The target is a plasmid stabilization protein from the Bacteroidota/Chlorobiota group.

Target sequence: MKIQLTKTFIDRLNKLVDFIAEDKPTTARKFKVDILNRINKLNKMYYRNRKSIHFNDDNIRELIFKGFKIIYKVYLKEKKIVIFAILKYEENVS

Starting minibinder sequence: QNELDPYEEFMYELMEVFLDLLEKNGGNPRKAMRSLKRYLRRKGYDVKKAFRALRAFLEEDDFKIDSLIELLDEYLEENQ

Modelled complex:
């Protein structure tokens, strides 16, 4: 599977990493490496993450990581995955 | 080489912006759509042209996001 990241996703990820790095540069680097490693696992595990609540589509999935959700679409026919969103993830206690 | 073209990048940008606005508006898609129109106007885009393009993209790429599709269809019908 080919993994494509949108420019908007890359820009938002980098801004988040830069924000963390202002006070915690080692933490920011680890956060970026860990996210990219989780994204690389999608090459084989693209259906193991939950279906997105925003879409009526089994091919749109959400990867939850450290207070964020990363939304991607699986294009099986084209053998590609497009990562297009990173949103703040609100964990509901109830 | 096989990067997304600028048209696709803009369509994905609009979808991420809509989803972000949906979260910020408590899941209310009409409020999110109103905010999306405002976003487009602030950026200097023709709202009708952008929404027509987004609607075509959602269909071509088989995106099933009913609330956005319904609101786009409503807007485009009213603004022929």

All structures and outcomes here are computed predictions, and none has been confirmed by experiment.

Q: Glu23, in the binder's first helix, forms a salt bridge with target Lys69. What does Glu23Gln do?

A: The candidate ranks better and becomes the baseline, the design on which further mutations are made. Gln23 trades the salt bridge for a hydrogen bond to the backbone of target Lys88, which may suit a neutral amide. Binder Asn2 also gains contacts with target Lys2.

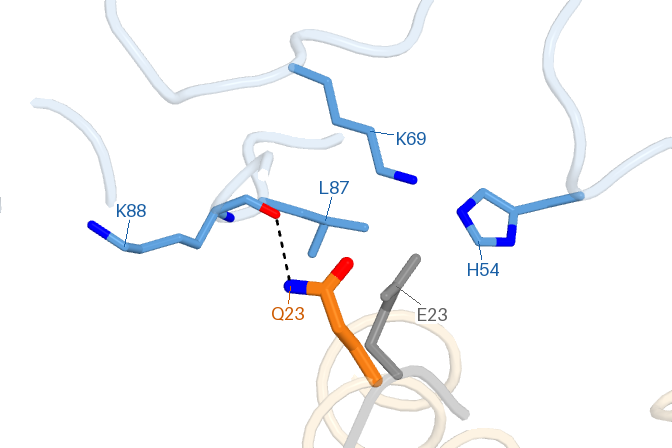
Glu23Gln is shown with the old side chain gray, the new one orange, and target His54, Lys69, Leu87 and Lys88 blue. In every panel, a dashed line is a polar contact in that particular model; some don't hold up in repeat predictions, and the text doesn't count them.

Q: The binder's loop residue Lys64 rests against target Asn56, and their backbones share a hydrogen bond. How does Lys64Asp fare?

A: It ranks worse, so lysine stays. Asp64 keeps both contacts, which leaves the result unexplained, though its negative charge may be unwelcome near target Asp57.

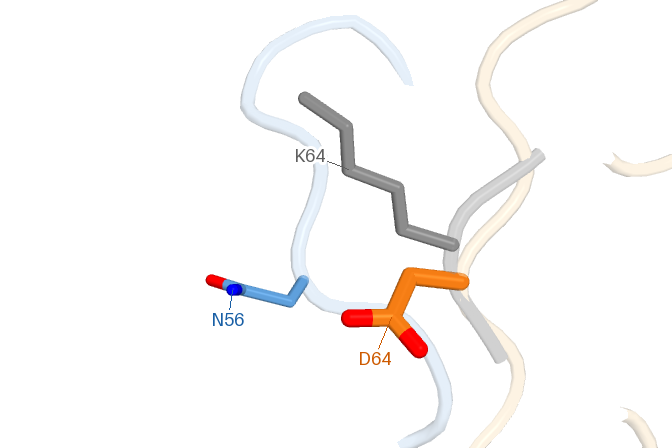
Lys64Asp is shown beside target Asn56.

Q: In the same loop, Ile65 lies against target Phe55. What follows from Ile65Ala?

A: This mutation is computed to be favorable and joins the baseline. Ala65 still touches Phe55. Binder Lys64 now leans on target Asp57 and hydrogen-bonds to it through its own backbone. Binder Phe63 leaves target Phe55 and Phe84, while binder Met15 reaches Phe84. The smaller side chain probably lets the loop settle differently.

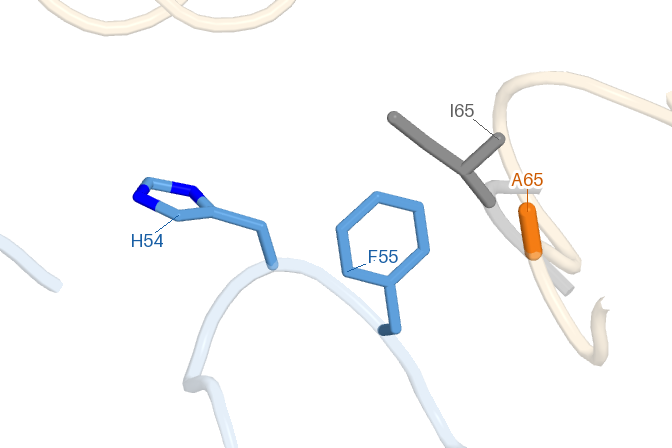
Ile65Ala is shown with target His54 and Phe55.

Q: Glu9, in the first helix, touches target Thr6 and Lys7 and hydrogen-bonds to the Lys7 backbone. What if Glu9Leu is paired with Lys64Asn, beside target Asp57?

A: The pair ranks far worse and is dropped. No reliable binding arrangement is predicted. Leucine's side chain cannot make the hydrogen bond and asparagine lacks lysine's charge, so either could contribute.

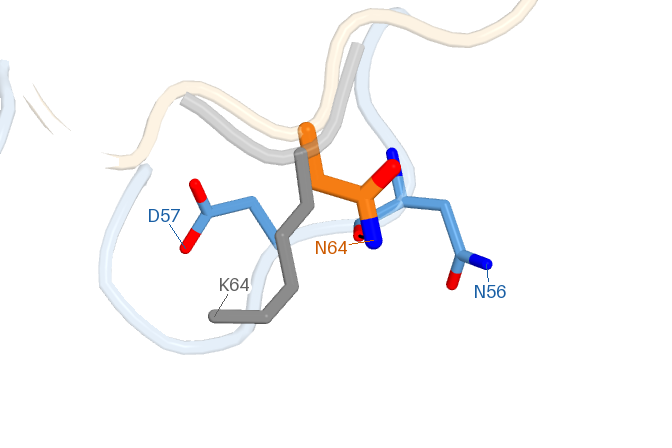
Lys64Asn is shown with target Asn56 and Asp57.

Q: Val17, in the first helix, only grazes target Arg12. How does Val17Asp do alongside Lys64His, at the loop's contact with target Asn56 and Asp57?

A: Together they are computed to be strongly unfavorable, and neither is kept. Asp17 finds no stable partner, His64 preserves the loop contacts, and binder Glu16 leaves target Thr8 and bonds to the Ile86 backbone. These shifts do not clearly explain so large a drop.

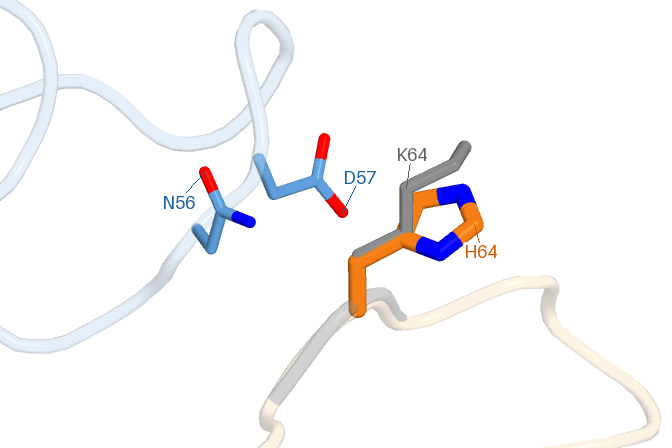
Lys64His is shown with target Asn56 and Asp57.

Q: Glu16, in the first helix, forms a salt bridge with target Arg12 and touches Thr8 and Ala85. What comes of Glu16Lys with Lys64Leu, next to target Asp57?

A: The candidate ranks far worse, and the baseline stands. The binder cannot be placed with confidence. Lys16 would plausibly repel Arg12, but the loop loses its lysine at the same time.

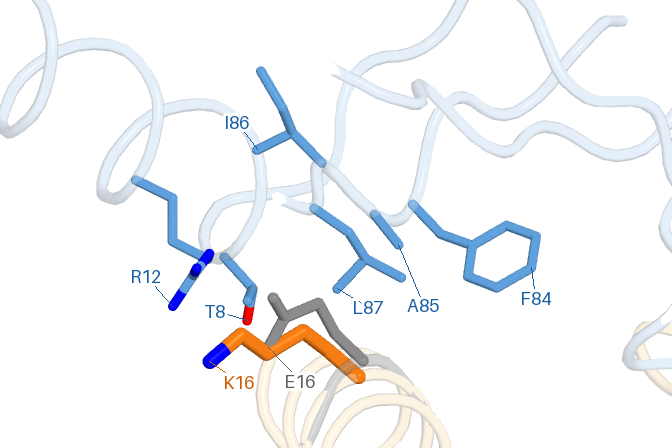
Glu16Lys is shown with target residues including Thr8, Arg12 and Ala85.

Q: The backbone of binder loop residue Asp62 hydrogen-bonds to target Lys73. What is the effect of Asp62Thr?

A: It ranks far worse and is discarded. Thr62 only brushes target Asp57 and Lys73, without the hydrogen bond, and binder Asn2 loses contacts with target Lys2 and Gln4. Threonine branches close to the backbone and may disfavor the loop shape needed here.

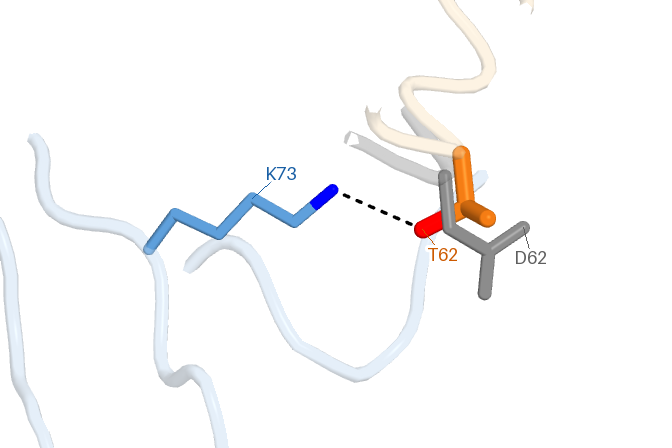
Asp62Thr is shown beside target Lys73.

Q: With binder Lys64 now contacting target Asp57 as well as Asn56, how does Lys64Asp compare?

A: It is computed to be strongly unfavorable, so Lys64 remains. Asp64 holds on to Asn56 but loses both contacts with Asp57, consistent with repulsion between two carboxylates.

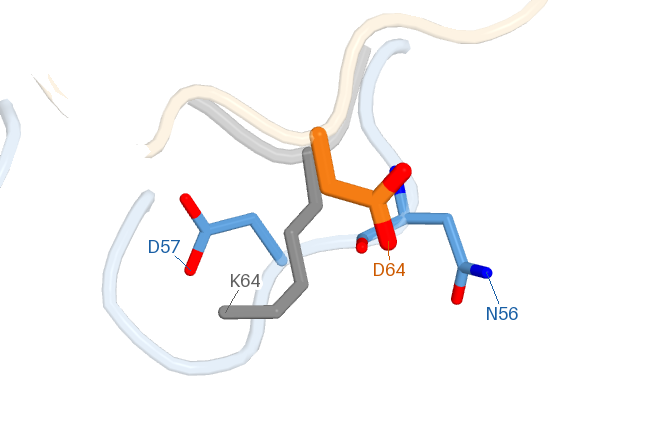
Lys64Asp is shown with target Asn56 and Asp57.

Q: Asp20, in the first helix, touches target Leu87, while binder Asp62 makes its backbone bond to target Lys73. What about Asp20Glu with Asp62Arg?

A: This candidate ranks better, and both mutations enter the baseline. The longer Glu20 forms a salt bridge with target Arg12. Arg62 keeps the backbone bond and adds a salt bridge with target Glu78. Either new charge pair, or both, could account for the gain.

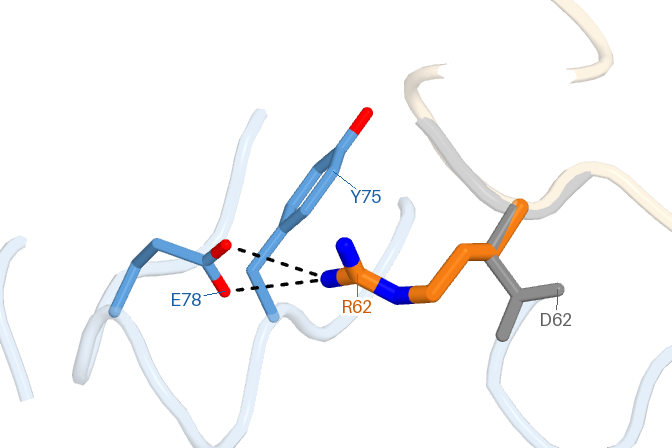
Asp62Arg is shown with target Tyr75 and Glu78.

Q: In the first helix, Tyr12 sits against target Thr6, Val82 and Phe84 and hydrogen-bonds to Tyr75, while Gln23 bonds to the target's Lys88 backbone. How do Tyr12Phe and Gln23Met fare?

A: They rank worse and are set aside. Phe12 retains the ring's packing, and Met23 makes only glancing contacts. Both hydrogen bonds vanish, as does binder Arg62's salt bridge, and these losses probably outweigh the contacts gained elsewhere.

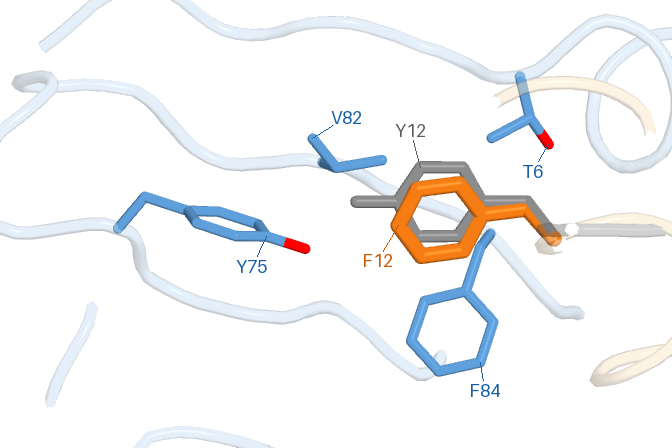
Tyr12Phe is shown with target Thr6, Tyr75, Val82 and Phe84.

Q: Binder Glu9 lies along target Thr6 and Lys7, bonding to the latter's backbone. What does Glu9Asn change?

A: The mutation is computed to be unfavorable and is not kept. Asn9 preserves the hydrogen bond but loses the packing, suggesting that glutamate's length, and perhaps its charge, matters.

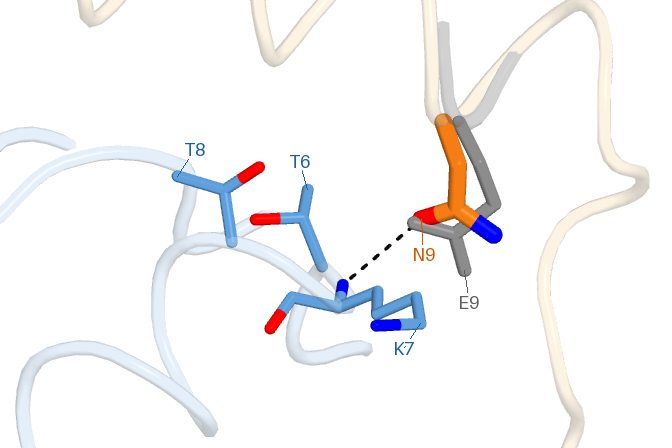
Glu9Asn is shown with target Thr6, Lys7 and Thr8.

Q: Binder Lys64 still meets target Asn56 and Asp57. What does Lys64Asp do on a baseline carrying Glu20 and Arg62?

A: It ranks worse, leaving the baseline unchanged. Asp64 touches both target residues but loses its backbone hydrogen bond to Asp57. Like charges are again a likely cause.

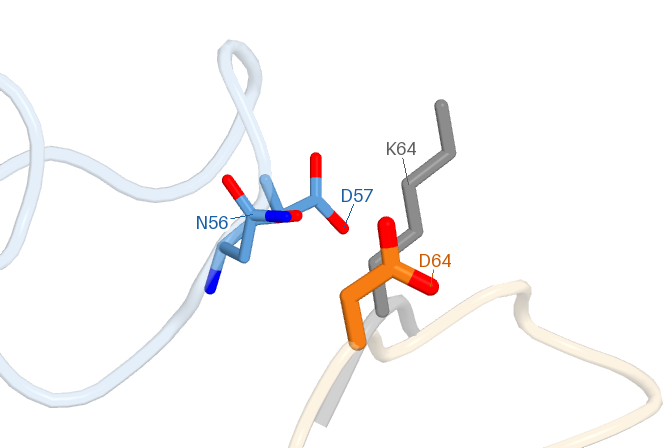
Lys64Asp is shown beside target Asn56 and Asp57.

Q: What happens when Glu9Leu, at the contact with target Thr6 and Lys7, is combined with Lys64Ile, at target Asn56 and Asp57?

A: The combination ranks far worse and is dropped. The prediction offers no dependable complex to inspect. Putting hydrophobic side chains at two polar contacts may be the trouble, though their effects cannot be separated.

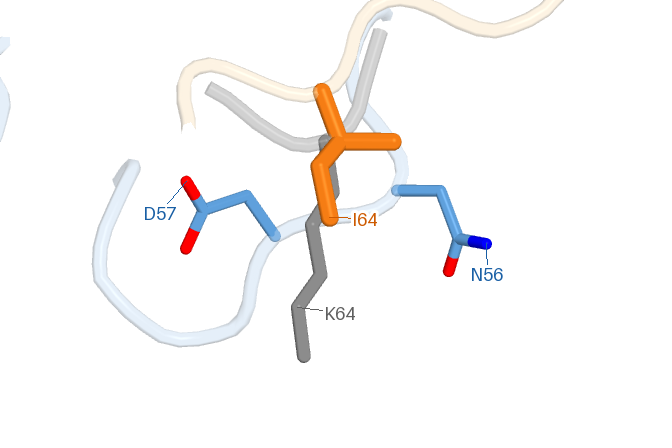
Lys64Ile is shown with target Asn56 and Asp57.

Q: In the binder's loop, Phe63 rests on target Ile60 and Lys73, and Lys64 on target Asp57. How does Phe63Tyr with Lys64Ala turn out?

A: This pair is computed to be strongly unfavorable, and neither carries forward. Tyr63 moves to Asp57, Ala64 scarcely reaches target Asn56, and binder Asp61 and Arg62 lose their hydrogen bonds to target Tyr75 and Lys73. The added hydroxyl, the missing lysine or both seem to displace the loop.

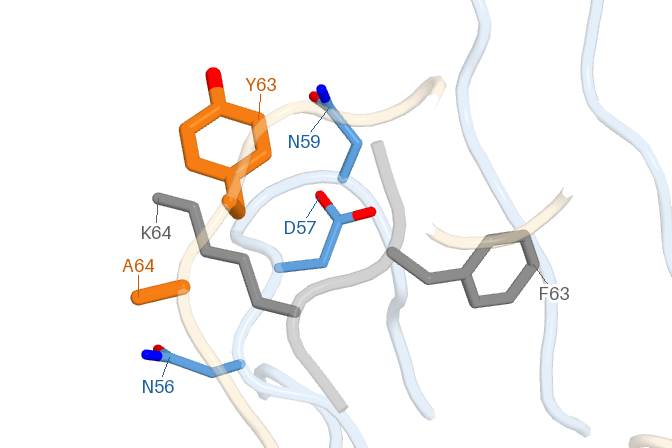
Phe63Tyr and Lys64Ala are shown near target Asn56, Asp57 and Asn59, with the old binder laid onto the new pose.

Q: Glu13, in the first helix, lightly touches target Thr8. Asp61, in the third, contacts and hydrogen-bonds to target Tyr75. What do Glu13Ile and Asp61Leu do?

A: They rank far worse, so the baseline holds. The binder's placement becomes uncertain. Leucine cannot replace aspartate's side-chain hydrogen bond, a plausible cause, although Ile13 may share the blame.

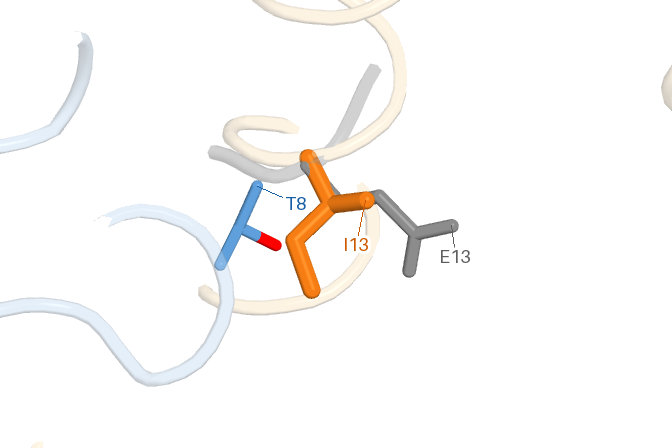
Glu13Ile is shown near target Thr8, with the candidate laid onto the earlier design's pose.

Q: Binder Glu20 pairs with target Arg12, and binder Phe63 contacts target Ile60 and Lys73. What results from Glu20Trp with Phe63Tyr?

A: The candidate ranks far worse and is discarded. Trp20 lies against target Arg12 and Leu87 with no salt bridge, while Tyr63 merely skims target Asn56. Binder Asp61 and Arg62 again lose their hydrogen bonds. That repetition suggests Tyr63 disturbs the loop, though it is never tested alone.

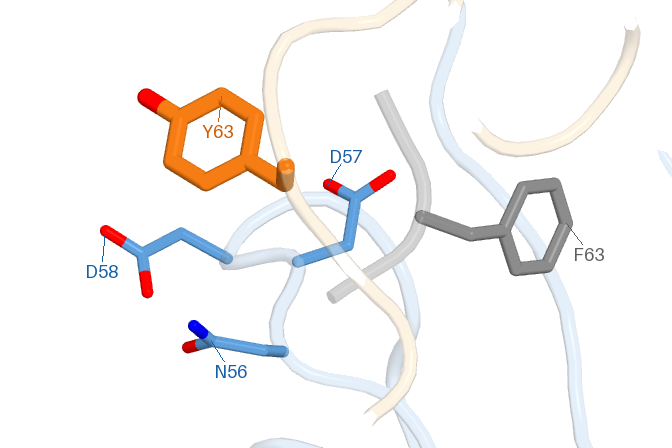
Phe63Tyr is shown near target Asn56, Asp57 and Asp58, with the old binder laid onto the new pose.

Q: Glu8, in the first helix, and Asp66, at the start of the fourth, have faint contact with target Lys80 and Asn56, respectively. What about Glu8Gln with Asp66Pro?

A: The pair is computed to be favorable and joins the baseline. Gln8 remains marginal, while Pro66 settles against Asn56. Proline may also steady the start of its helix, but the gain cannot be assigned to one mutation.

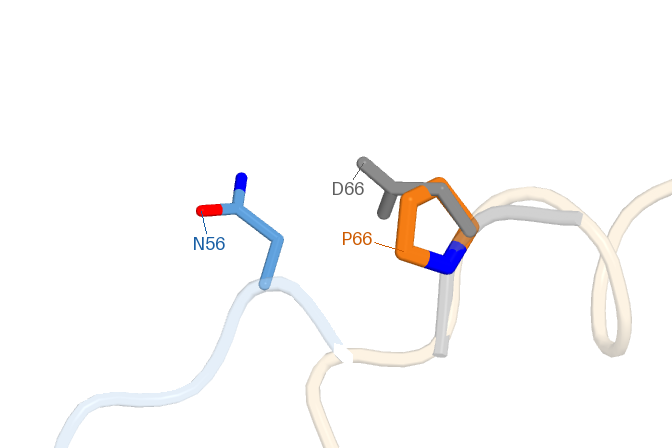
Asp66Pro is shown beside target Asn56.

Q: In the first helix, Tyr12 contacts target Thr6, Tyr75, Val82 and Phe84, and Met15 lies on target Phe55 and Phe84. How do Tyr12Glu and Met15Val fare?

A: They rank far worse and are not adopted. No trustworthy arrangement emerges. Replacing a ring with a charge and shortening methionine probably leaves this largely hydrophobic patch poorly covered.

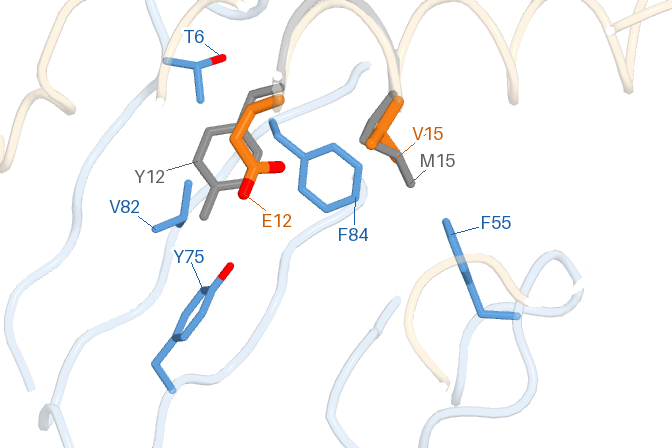
Tyr12Glu and Met15Val are shown near target Thr6, Phe55, Tyr75, Val82 and Phe84, with the candidate laid onto the earlier design's pose.

The best design carries Glu8Gln, Asp20Glu, Glu23Gln, Asp62Arg, Ile65Ala and Asp66Pro. It ranks far better than the start, and its interface is predicted with confidence.

Final sequence: QNELDPYQEFMYELMEVFLELLQKNGGNPRKAMRSLKRYLRRKGYDVKKAFRALRAFLEEDRFKAPSLIELLDEYLEENQ

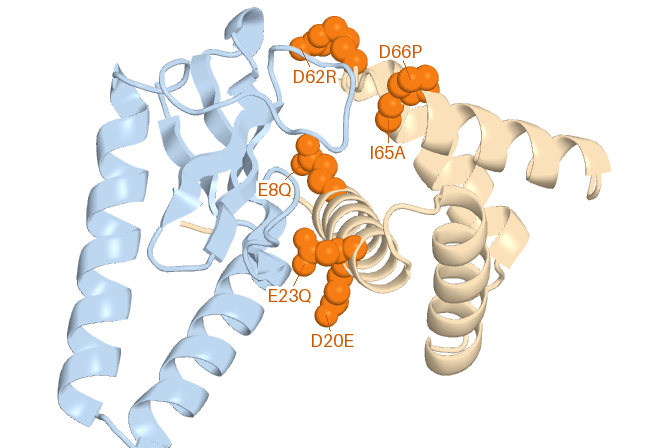
The final complex is shown with the target pale blue, the binder pale orange and the mutated side chains as orange spheres.

Against this target, the predictions favor a first helix that lays Tyr12, Met15 and Leu19 over the target's Phe55, Val82 and Phe84. Polar binder residues surround that patch: Glu9 and Gln23 bond to the target's backbone, and Glu16 and Glu20 pair with target Arg12.

In and around the binder's loop, they favor Asp61 for bonding to target Tyr75, phenylalanine at 63, lysine at 64 beside target Asp57, and a small side chain at 65. Arg62, reaching target Glu78, and Pro66, against target Asn56, each belong to a favorable pair of mutations.

The clearest things to avoid, each tested alone, are aspartate at 64, threonine at 62 and the shorter asparagine at 9. Paired mutations also argue against tyrosine at 63, a positive charge at 16, a charge at 12, and hydrophobic replacements for the side chains that make hydrogen bonds or salt bridges.